# Side-chain chemistry at a nanobody interface with a Rieske domain

The site studied here, on a Rieske 2Fe-2S domain-containing protein from Thiomicrorhabdus, posed a mixed chemical problem. Its loops set amides and a histidine beside phenylalanine and methionine side chains, and a helix added a tyrosine and an aspartate. A binder had to cover nonpolar surface while supplying partners for the polar groups it buried.

Target sequence: MNRRELLKACGMGVAASFVPQFLVHASEIAFPKSLLTKEDGSPLRSKDIQVKTEYQFPYPYKSTPCFLIDMGAPLKQAELSEENGSKYKWLGGSGPHQSVVAFLAICPHQLQYPNKNFSMINFNPKHSDVAEGPGMITCCAHNSVYDPTKGGKVMKGPATNPLTAVKLEYNAAKDEYWAVALYGHDLVADFFKAYKRDLKKEYGRSGYKEMSSDKTAVVLGKSVSAMKNLC

Starting nanobody (VHH): QVQLQESGGGLVQAGGSLRLSCAASGITSEIEMIAWYRQTPGKQRERIAIIVYKGDPYYVDSVKGRFTISRDDAKNTMYLQMNSLIPEDTAVYYCNLKTVHGGEASEFWGRGTQVTVSS

The predicted pose of the binder on its target:
């Protein structure tokens, strides 16, 4: 499935053709939707998500890690800007209390990400030496700090783009979370280019570009990397 | 066994330069992070320079533009070039590295080398 076909699926609404400049600058990229599950394959329910706890899941590719975090308070929409001046609206929190957020776990500065051996980008529920307070996502490679309550906005450090947001659809009747799109800063092609050899080693020659299935398991972030805080 | 040996410390006048070396022996795993720390009496160790896997070097503001971290992979040695030294740079300097092998992570520290900057 190529980017043009994904954009057609996402842009089936006529609205994209009527608000071209803002939509063109910061567009949503739809992917096949994936149900967030527990490790046993059953749906992840809101009660399964502990507050201020880093969880991870792969989406939209098996190799693209995402954070899932319940920030414990309702989160409103916010306007964000990319380095190039493009603006977009972050959709706020998901779930029954509008408090659950998801982002690619890939630092927009130099693309550090959690692999099976180590991570440099982590959620810190309490104060850290580099953060602007508790409850921040930090990348220790260059001390970039991102605020999950503000859509992954850069708060400190050399990063100039917010975290890429994962669009969650919440089904209130079933208490289910679905990952359906990425939006904001588009960095996946750059990530694959930068880490092609590493990703082939971890996922196999063709596996790193495989899409996540119709279900993707959510795990504790601390269980993903052998060394959770490389630095 | 991995062992780290710092060298190149000593006494220098303000405005001078020093180059610290950290020779690593016994390395059998990929080095994922190298860093320099410093510590003054009564204070916690401060990480002042770091290189991570596939990242550009990073420096704290107090040394940025004056200090340069580098490595020589052929010699398993890392360096800290310190220019335009000021008395506030007086500290014990430690090298630090981390490796990952077979899903296990290890951290190693040197014994430290004293740098004293006189006014």
């Amino acid at each position: 499935m190529n980017r043009r076909e994904l954009l057609k699926a996402c842009g089936m609404g006529v609205a994209a053709s009527f608000v071209p400049q803002f939509l063109v600058h910061a567009s949503e990229i739809a992917f096949p939707k994936s149900l967030l599950t527990k490790e046993d394959g059953s749906p992840l329910r809101s009660k399964d998500i502990q507050v201020k706890t880093e969880y991870q899941f792969p989406y939209p590719y098996k190799s693209t890690p995402c954070f899932l975090i319940d920030m414990g308070a309702p989160l409103k929409q916010a306007e964000l800007s990319e380095e190039n001046g493009s603006k977009y609206k972050w959709l706020g929190g998901s779930g029954p209390h509008q408090s659950v957020v998801a982002f690619l776990a890939i630092c927009p500065h130099q693309l550090q990400y959690p692999n099976k051996n180590f991570s440099m980008i982590n959620f810190n529920p309490k104060h850290s030496d580099v953060a602007e307070g508790p409850g921040m996502i930090t990348c220790c490679a260059h001390n970039s700090v991102y605020d999950p309550t503000k859509g992954g906005k850069v708060m400190k450090g050399p990063a100039t783009n917010p975290l890429t947001a994962v669009k969650l659809e919440y089904n209130a009747a079933k208490d289910e979370y679905w990952a359906v799109a990425l939006y904001g800063h588009d960095l996946v092609a750059d990530f694959f280019k930068a880490y092609k050899r590493d990703l082939k080693k971890e996922y196999g020659r063709s596996g790193y570009k495989e899409m996540s299935s119709d279900k993707t398991a959510v795990v504790l972030g601390k269980s993903v990397s052998a060394m959770k805080n490389l630095c | 066994q991995v062992q780290l040996q710092e060298s190149g410390g000593g006494l220098v006048q303000a405005g001078g330069s020093l180059r610290l070396s950290c020779a690593a022996s016994g390395i059998t795993s990929e080095i994922e992070m190298i860093a320099w720390y410093r510590q003054t009496p009564g204070k916690q160790r401060e990480r002042i320079a770091i290189i991570v896997y596939k990242g550009d070097p990073y420096y704290v503001d107090s040394v940025k533009g004056r200090f340069t971290i580098s490595r020589d992979d052929a010699k398993n040695t890392m360096y800290l070039q310190m220019n335009s030294l000021i008395p506030e740079d007086t500290a014990v300097y430690y090298c630090n590295l981390k490796t990952v092998h077979g899903g296990e992570a290890s951290e190693f520290w040197g014994r430290g080398t004293q740098v004293t900057v006189s006014s």

All structures and binding changes described here were predicted computationally, and none was observed in an experiment. Numbering is sequential along each chain and follows no antibody scheme. Each round was compared with the parent sequence, the best design up to that point.

## 1. Y53H/G103L

Y53H/G103L ranked lower than the starting design. In binder CDR2, Tyr53 had lain against target Phe118 and Asp198 and hydrogen-bonded to the latter. The smaller histidine kept the bond but lost the packing. In CDR3, Leu103 rested on target Ala226, which glycine had only grazed. The pose shifted, and binder Lys54 lost its contacts with target Ala194 and Tyr195. Neither mutation could be blamed individually.

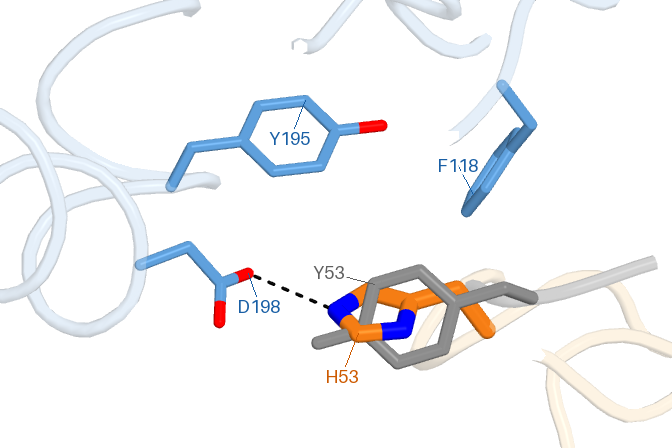
Binder mutation Y53H, with the old side chain in gray, the new one in orange, and target Phe118, Tyr195 and Asp198 in blue. Only one of the repeated predictions is pictured each time, with dashes for its possible hydrogen bonds; the text counts only contacts that most of the models share.

## 2. M33F/D56N

With M33F/D56N, the design ranked far lower. Met33 in CDR1 had contacted target Leu230 and Cys231, while Asp56 in CDR2 had hydrogen-bonded to target Gln110 and, through its backbone, to His142. The variant had no reliable predicted pose, so any cost of the rigid ring or the lost charge remained conjecture.

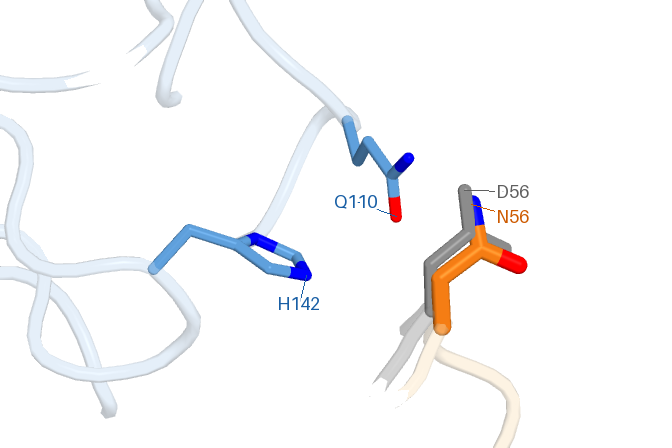
D56N near target Gln110 and His142, with the variant superimposed on the parent's pose.

## 3. M33I/E107D

M33I/E107D ranked higher and became the parent sequence. Binder Ile33 packed against target Met120, whereas methionine had reached Leu230 and Cys231. Binder Glu32 gained a hydrogen bond to target Asn117, and Lys98 in CDR3 released target Leu230. Position 107 in CDR3 made no stable target contact with either acid. A compact, branched side chain plausibly suited the nonpolar surface at Met120, although M33I was not tested alone.

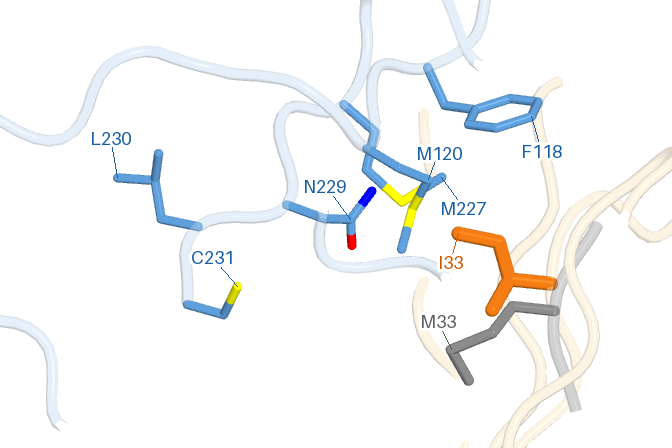
M33I with target Phe118, Met120, Met227, Asn229, Leu230 and Cys231.

## 4. G55S

The single mutation G55S ranked higher and was carried forward. Gly55 in CDR2 had only brushed target Gln110 and Gln112, and serine formed a hydrogen bond to Gln112. The likely benefit was a polar partner for that amide with little added bulk.

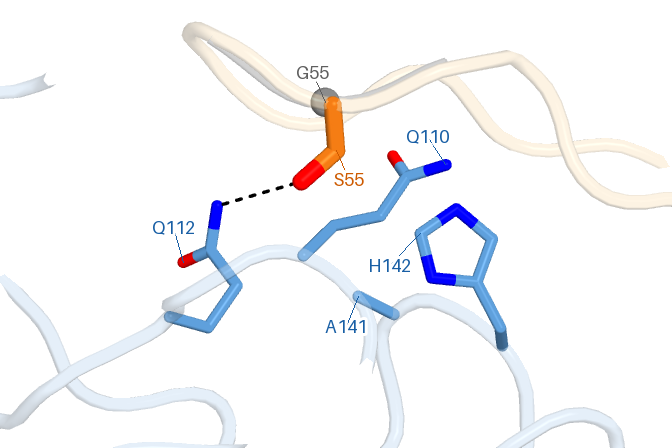
G55S with target Gln110, Gln112, Ala141 and His142.

## 5. K54V

Replacing the CDR2 lysine, in K54V, gave a lower rank. Lys54 had formed a salt bridge with target Asp198, hydrogen-bonded to the backbone of Ala194 and lain along Tyr195. Valine preserved only the Tyr195 contact. This suggested that the helix called for a long, positively charged side chain and that nonpolar contact alone was a poor substitute.

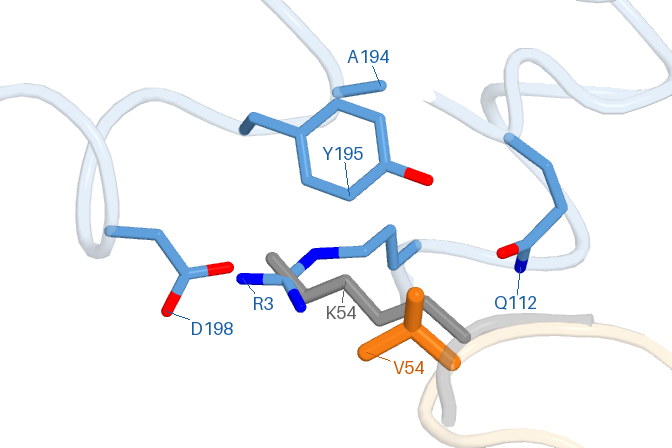
K54V beside target Ala194, Tyr195 and Asp198.

## 6. V52H

V52H ranked far below the parent sequence. Val52 in CDR2 had sat against target Phe118, Met120 and Ala141. Histidine left this nonpolar patch to contact and hydrogen-bond with target Gln112. Meanwhile, binder Ser55 and the Tyr53 backbone lost their own bonds to Gln112, and Tyr53 stopped packing against target Asp198. The ring was probably too large or polar for the patch, and its new bond apparently displaced existing ones.

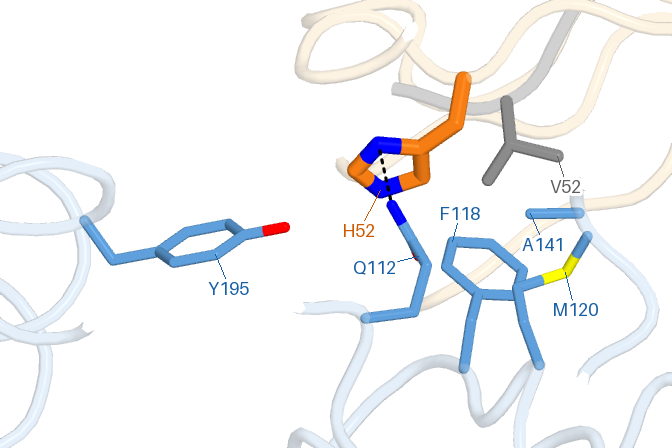
V52H with target Gln112, Phe118, Met120 and Ala141.

## 7. D56S/Y58R

The CDR2 pair D56S/Y58R ranked lower. Ser56 maintained hydrogen bonds to target Gln110 and His142 but lacked aspartate's packing against Gln110. Tyr58 had covered target His142 and Asn143 and hydrogen-bonded to Asn143. Arginine still lay against both, but bonded instead to the backbone of target Cys140 and Ala141, while binder framework residue Arg47 lost its bond to Cys140. The two arginines may have competed, though the contacts did not clearly explain the decline.

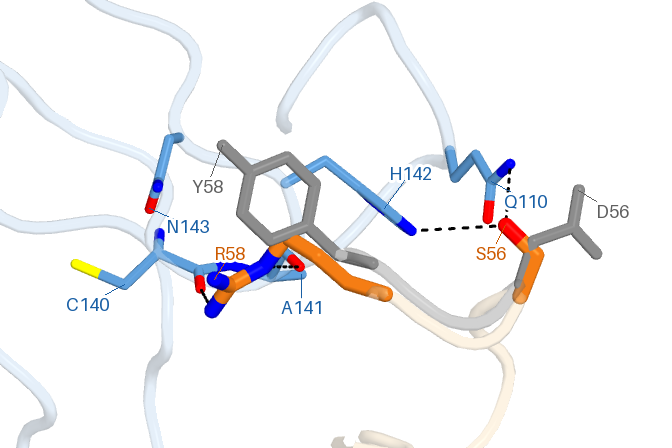
Y58R and D56S with target Gln110, Cys140, Ala141, His142 and Asn143.

## 8. S55Y/G103L

A far lower rank followed S55Y/G103L. Binder Ser55 had hydrogen-bonded to target Gln112, and Gly103 had made only marginal contact with target Ala226. No dependable pose emerged for the variant. Both mutations added bulk to binder loops, so crowding was a possible but unconfirmed cause.

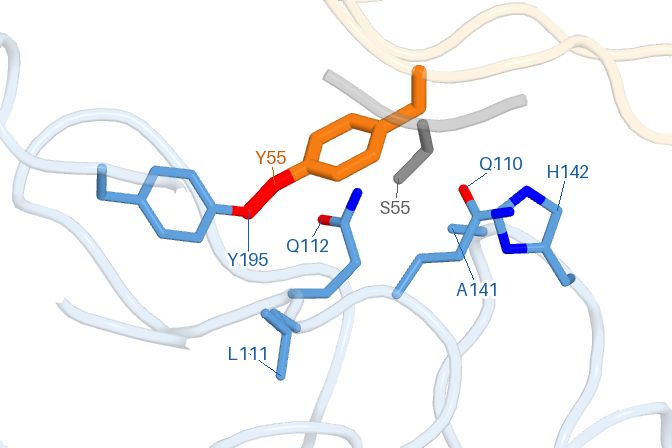
S55Y with target Gln110, Leu111, Gln112, Ala141 and His142.

## 9. I33L/G103L

I33L/G103L ranked far lower than its parent. Binder Leu33 abandoned target Met120 for Leu230 and Cys231, as contacted by the original methionine, and Leu103 met target Lys116 in a shifted pose. The bond from binder Glu32 to target Asn117 disappeared, as did Val52's contact with target Phe118. Because leucine and isoleucine are isomers, any effect at position 33 probably reflected shape, but G103L could also have contributed.

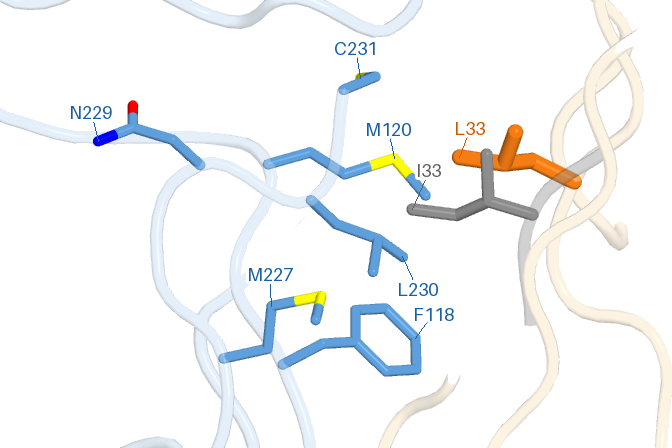
I33L with target Phe118, Met120, Met227, Leu230 and Cys231.

## 10. I33L/Y53N

Combining I33L/Y53N put the design far lower in rank. Binder Leu33 again left target Met120, this time for Cys231. Asn53 scarcely reached target Gln112 and Phe118, losing tyrosine's backbone bond to Gln112 and its side-chain contacts with Asp198. The pose moved, and binder Lys54 lost its hold on the target helix, salt bridge included. Either mutation could have started this rearrangement.

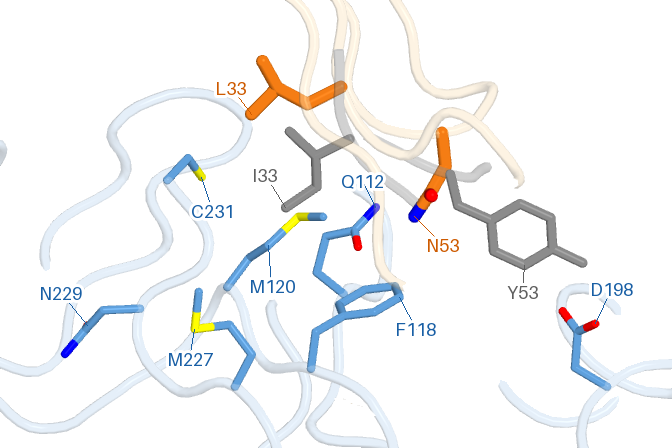
Y53N and I33L with target Gln112, Phe118, Met120, Asp198 and Cys231.

## 11. I33V

I33V ranked about level with the parent sequence, which was retained. Binder Val33 made only glancing contact with target Met120, so isoleucine's closer packing seemed dispensable. Both residues branch at the beta carbon, unlike methionine, leucine and phenylalanine, suggesting that a compact shape mattered more than reach.

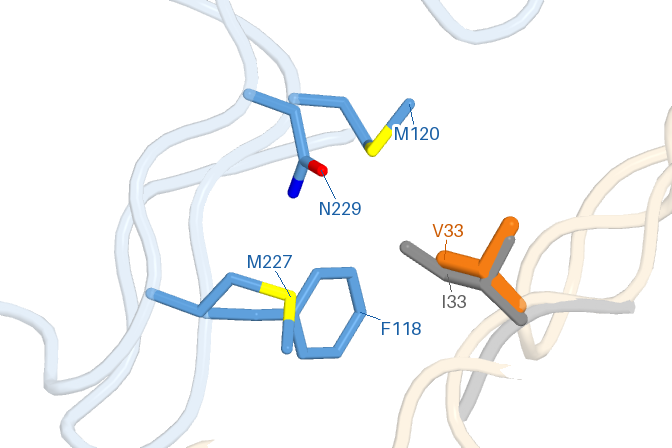
I33V with target Phe118, Met120, Met227 and Asn229.

## 12. Y53K/K54M

Under Y53K/K54M, the rank fell far below the parent's. Binder Lys53 found no lasting target contact in place of tyrosine's bonds to Gln112 and Asp198. Uncharged Met54 could not form the salt bridge and only skimmed target Ala194 and Asp198. The pose shifted, and binder Tyr58 lost its bond to target Asn143. Moving the positive charge by one residue thus failed to preserve the helix contacts.

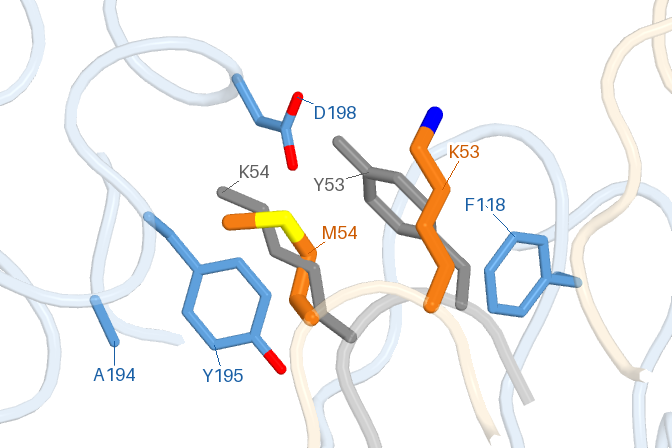
K54M and Y53K with target Phe118, Ala194, Tyr195 and Asp198.

## 13. Y53F/K98S

Y53F/K98S ranked far lower. Lacking the hydroxyl, binder Phe53 neither hydrogen-bonded to nor packed against target Asp198, and it only grazed Gln112. Ser98 in CDR3 still contacted target Met227, as lysine had. The contacts pointed toward the missing hydroxyl, but a cost from shortening and neutralizing residue 98 could not be excluded.

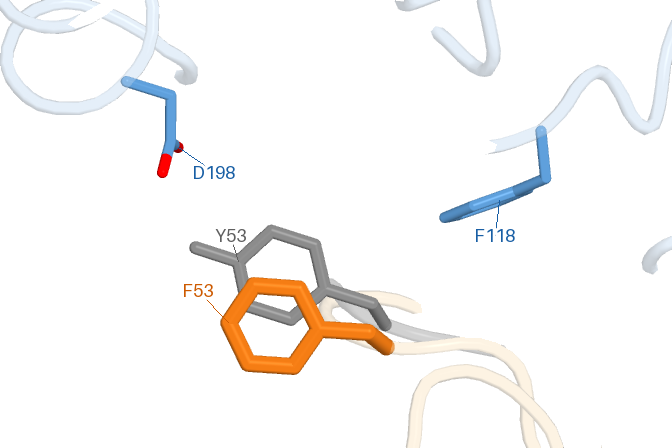
Y53F with target Phe118 and Asp198.

## 14. E32D/V52A

The shorter side chains of E32D/V52A ranked higher, and both were kept. Asp32 in CDR1 stayed against target Phe118 but lost glutamate's bond to Asn117. Ala52 retained target Met120 and Ala141 while giving up Phe118, which binder Ile33 and Lys98 now contacted. Binder Tyr53 gained packing against target Tyr195, whereas Ser55 lost its bond to target Gln112 and Ala105 left target Met227. Trimming may have let neighboring residues settle closer, though neither mutation could be credited alone.

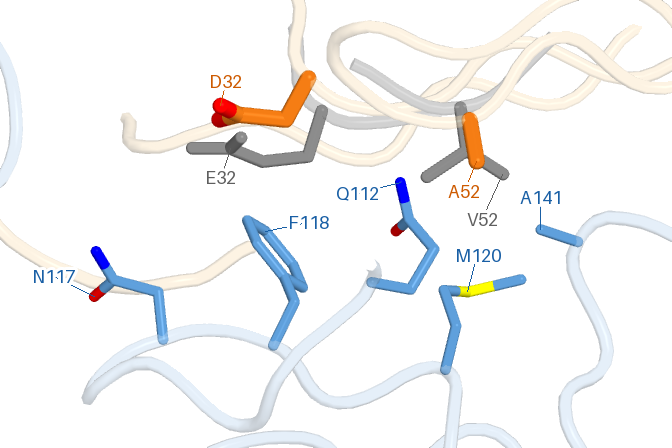
V52A and E32D with target Gln112, Asn117, Phe118, Met120 and Ala141.

## The final design and the target's preferences

The round 14 design, E32D/M33I/V52A/G55S/E107D relative to the start, was the best overall. It ranked far higher than the starting nanobody and had a confidently predicted interface.

Final sequence: QVQLQESGGGLVQAGGSLRLSCAASGITSEIDIIAWYRQTPGKQRERIAIIAYKSDPYYVDSVKGRFTISRDDAKNTMYLQMNSLIPEDTAVYYCNLKTVHGGEASDFWGRGTQVTVSS

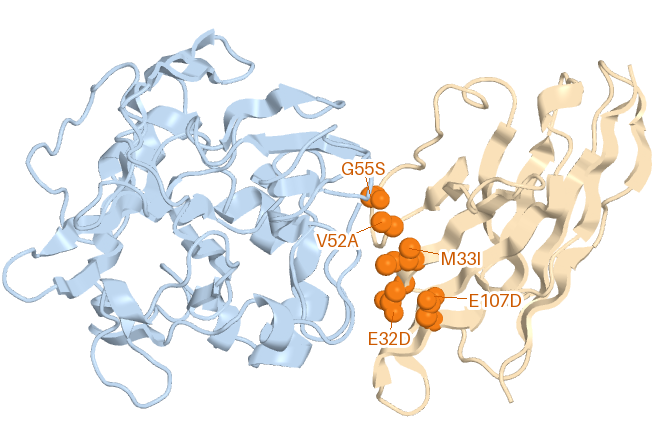
The whole final complex, with the target in pale blue, the binder in pale orange and side chains that differ from the start as orange spheres.

The predictions favored an interface led by CDR2. Facing the target helix, they preferred Tyr53, with both ring and hydroxyl, and positively charged Lys54, each engaging target Asp198 and Tyr195. Binder Asp56, Tyr58 and Arg47 met the polar surface around target Gln110, Cys140, His142 and Asn143, although none was varied alone. Small, polar serine was favored at binder position 55, even though its bond to target Gln112 did not persist.

Against target Phe118, Met120 and Ala141, the predictions favored compact binder side chains: isoleucine or valine at 33 and a small nonpolar residue at 52, with Asp32 alongside. In CDR3, Lys98, Val100, Ala105 and Asp107 completed the modelled contacts around target Asn117, Phe118 and Met227.

The clearest changes to avoid were a large polar ring at binder position 52 and loss of the lysine at 54. Replacing Tyr53, placing leucine or phenylalanine at 33, and adding bulk at 55 or 103 always accompanied lower ranks, but only in paired mutations. New hydrogen bonds were no guarantee of better predicted binding, particularly when existing ones were lost.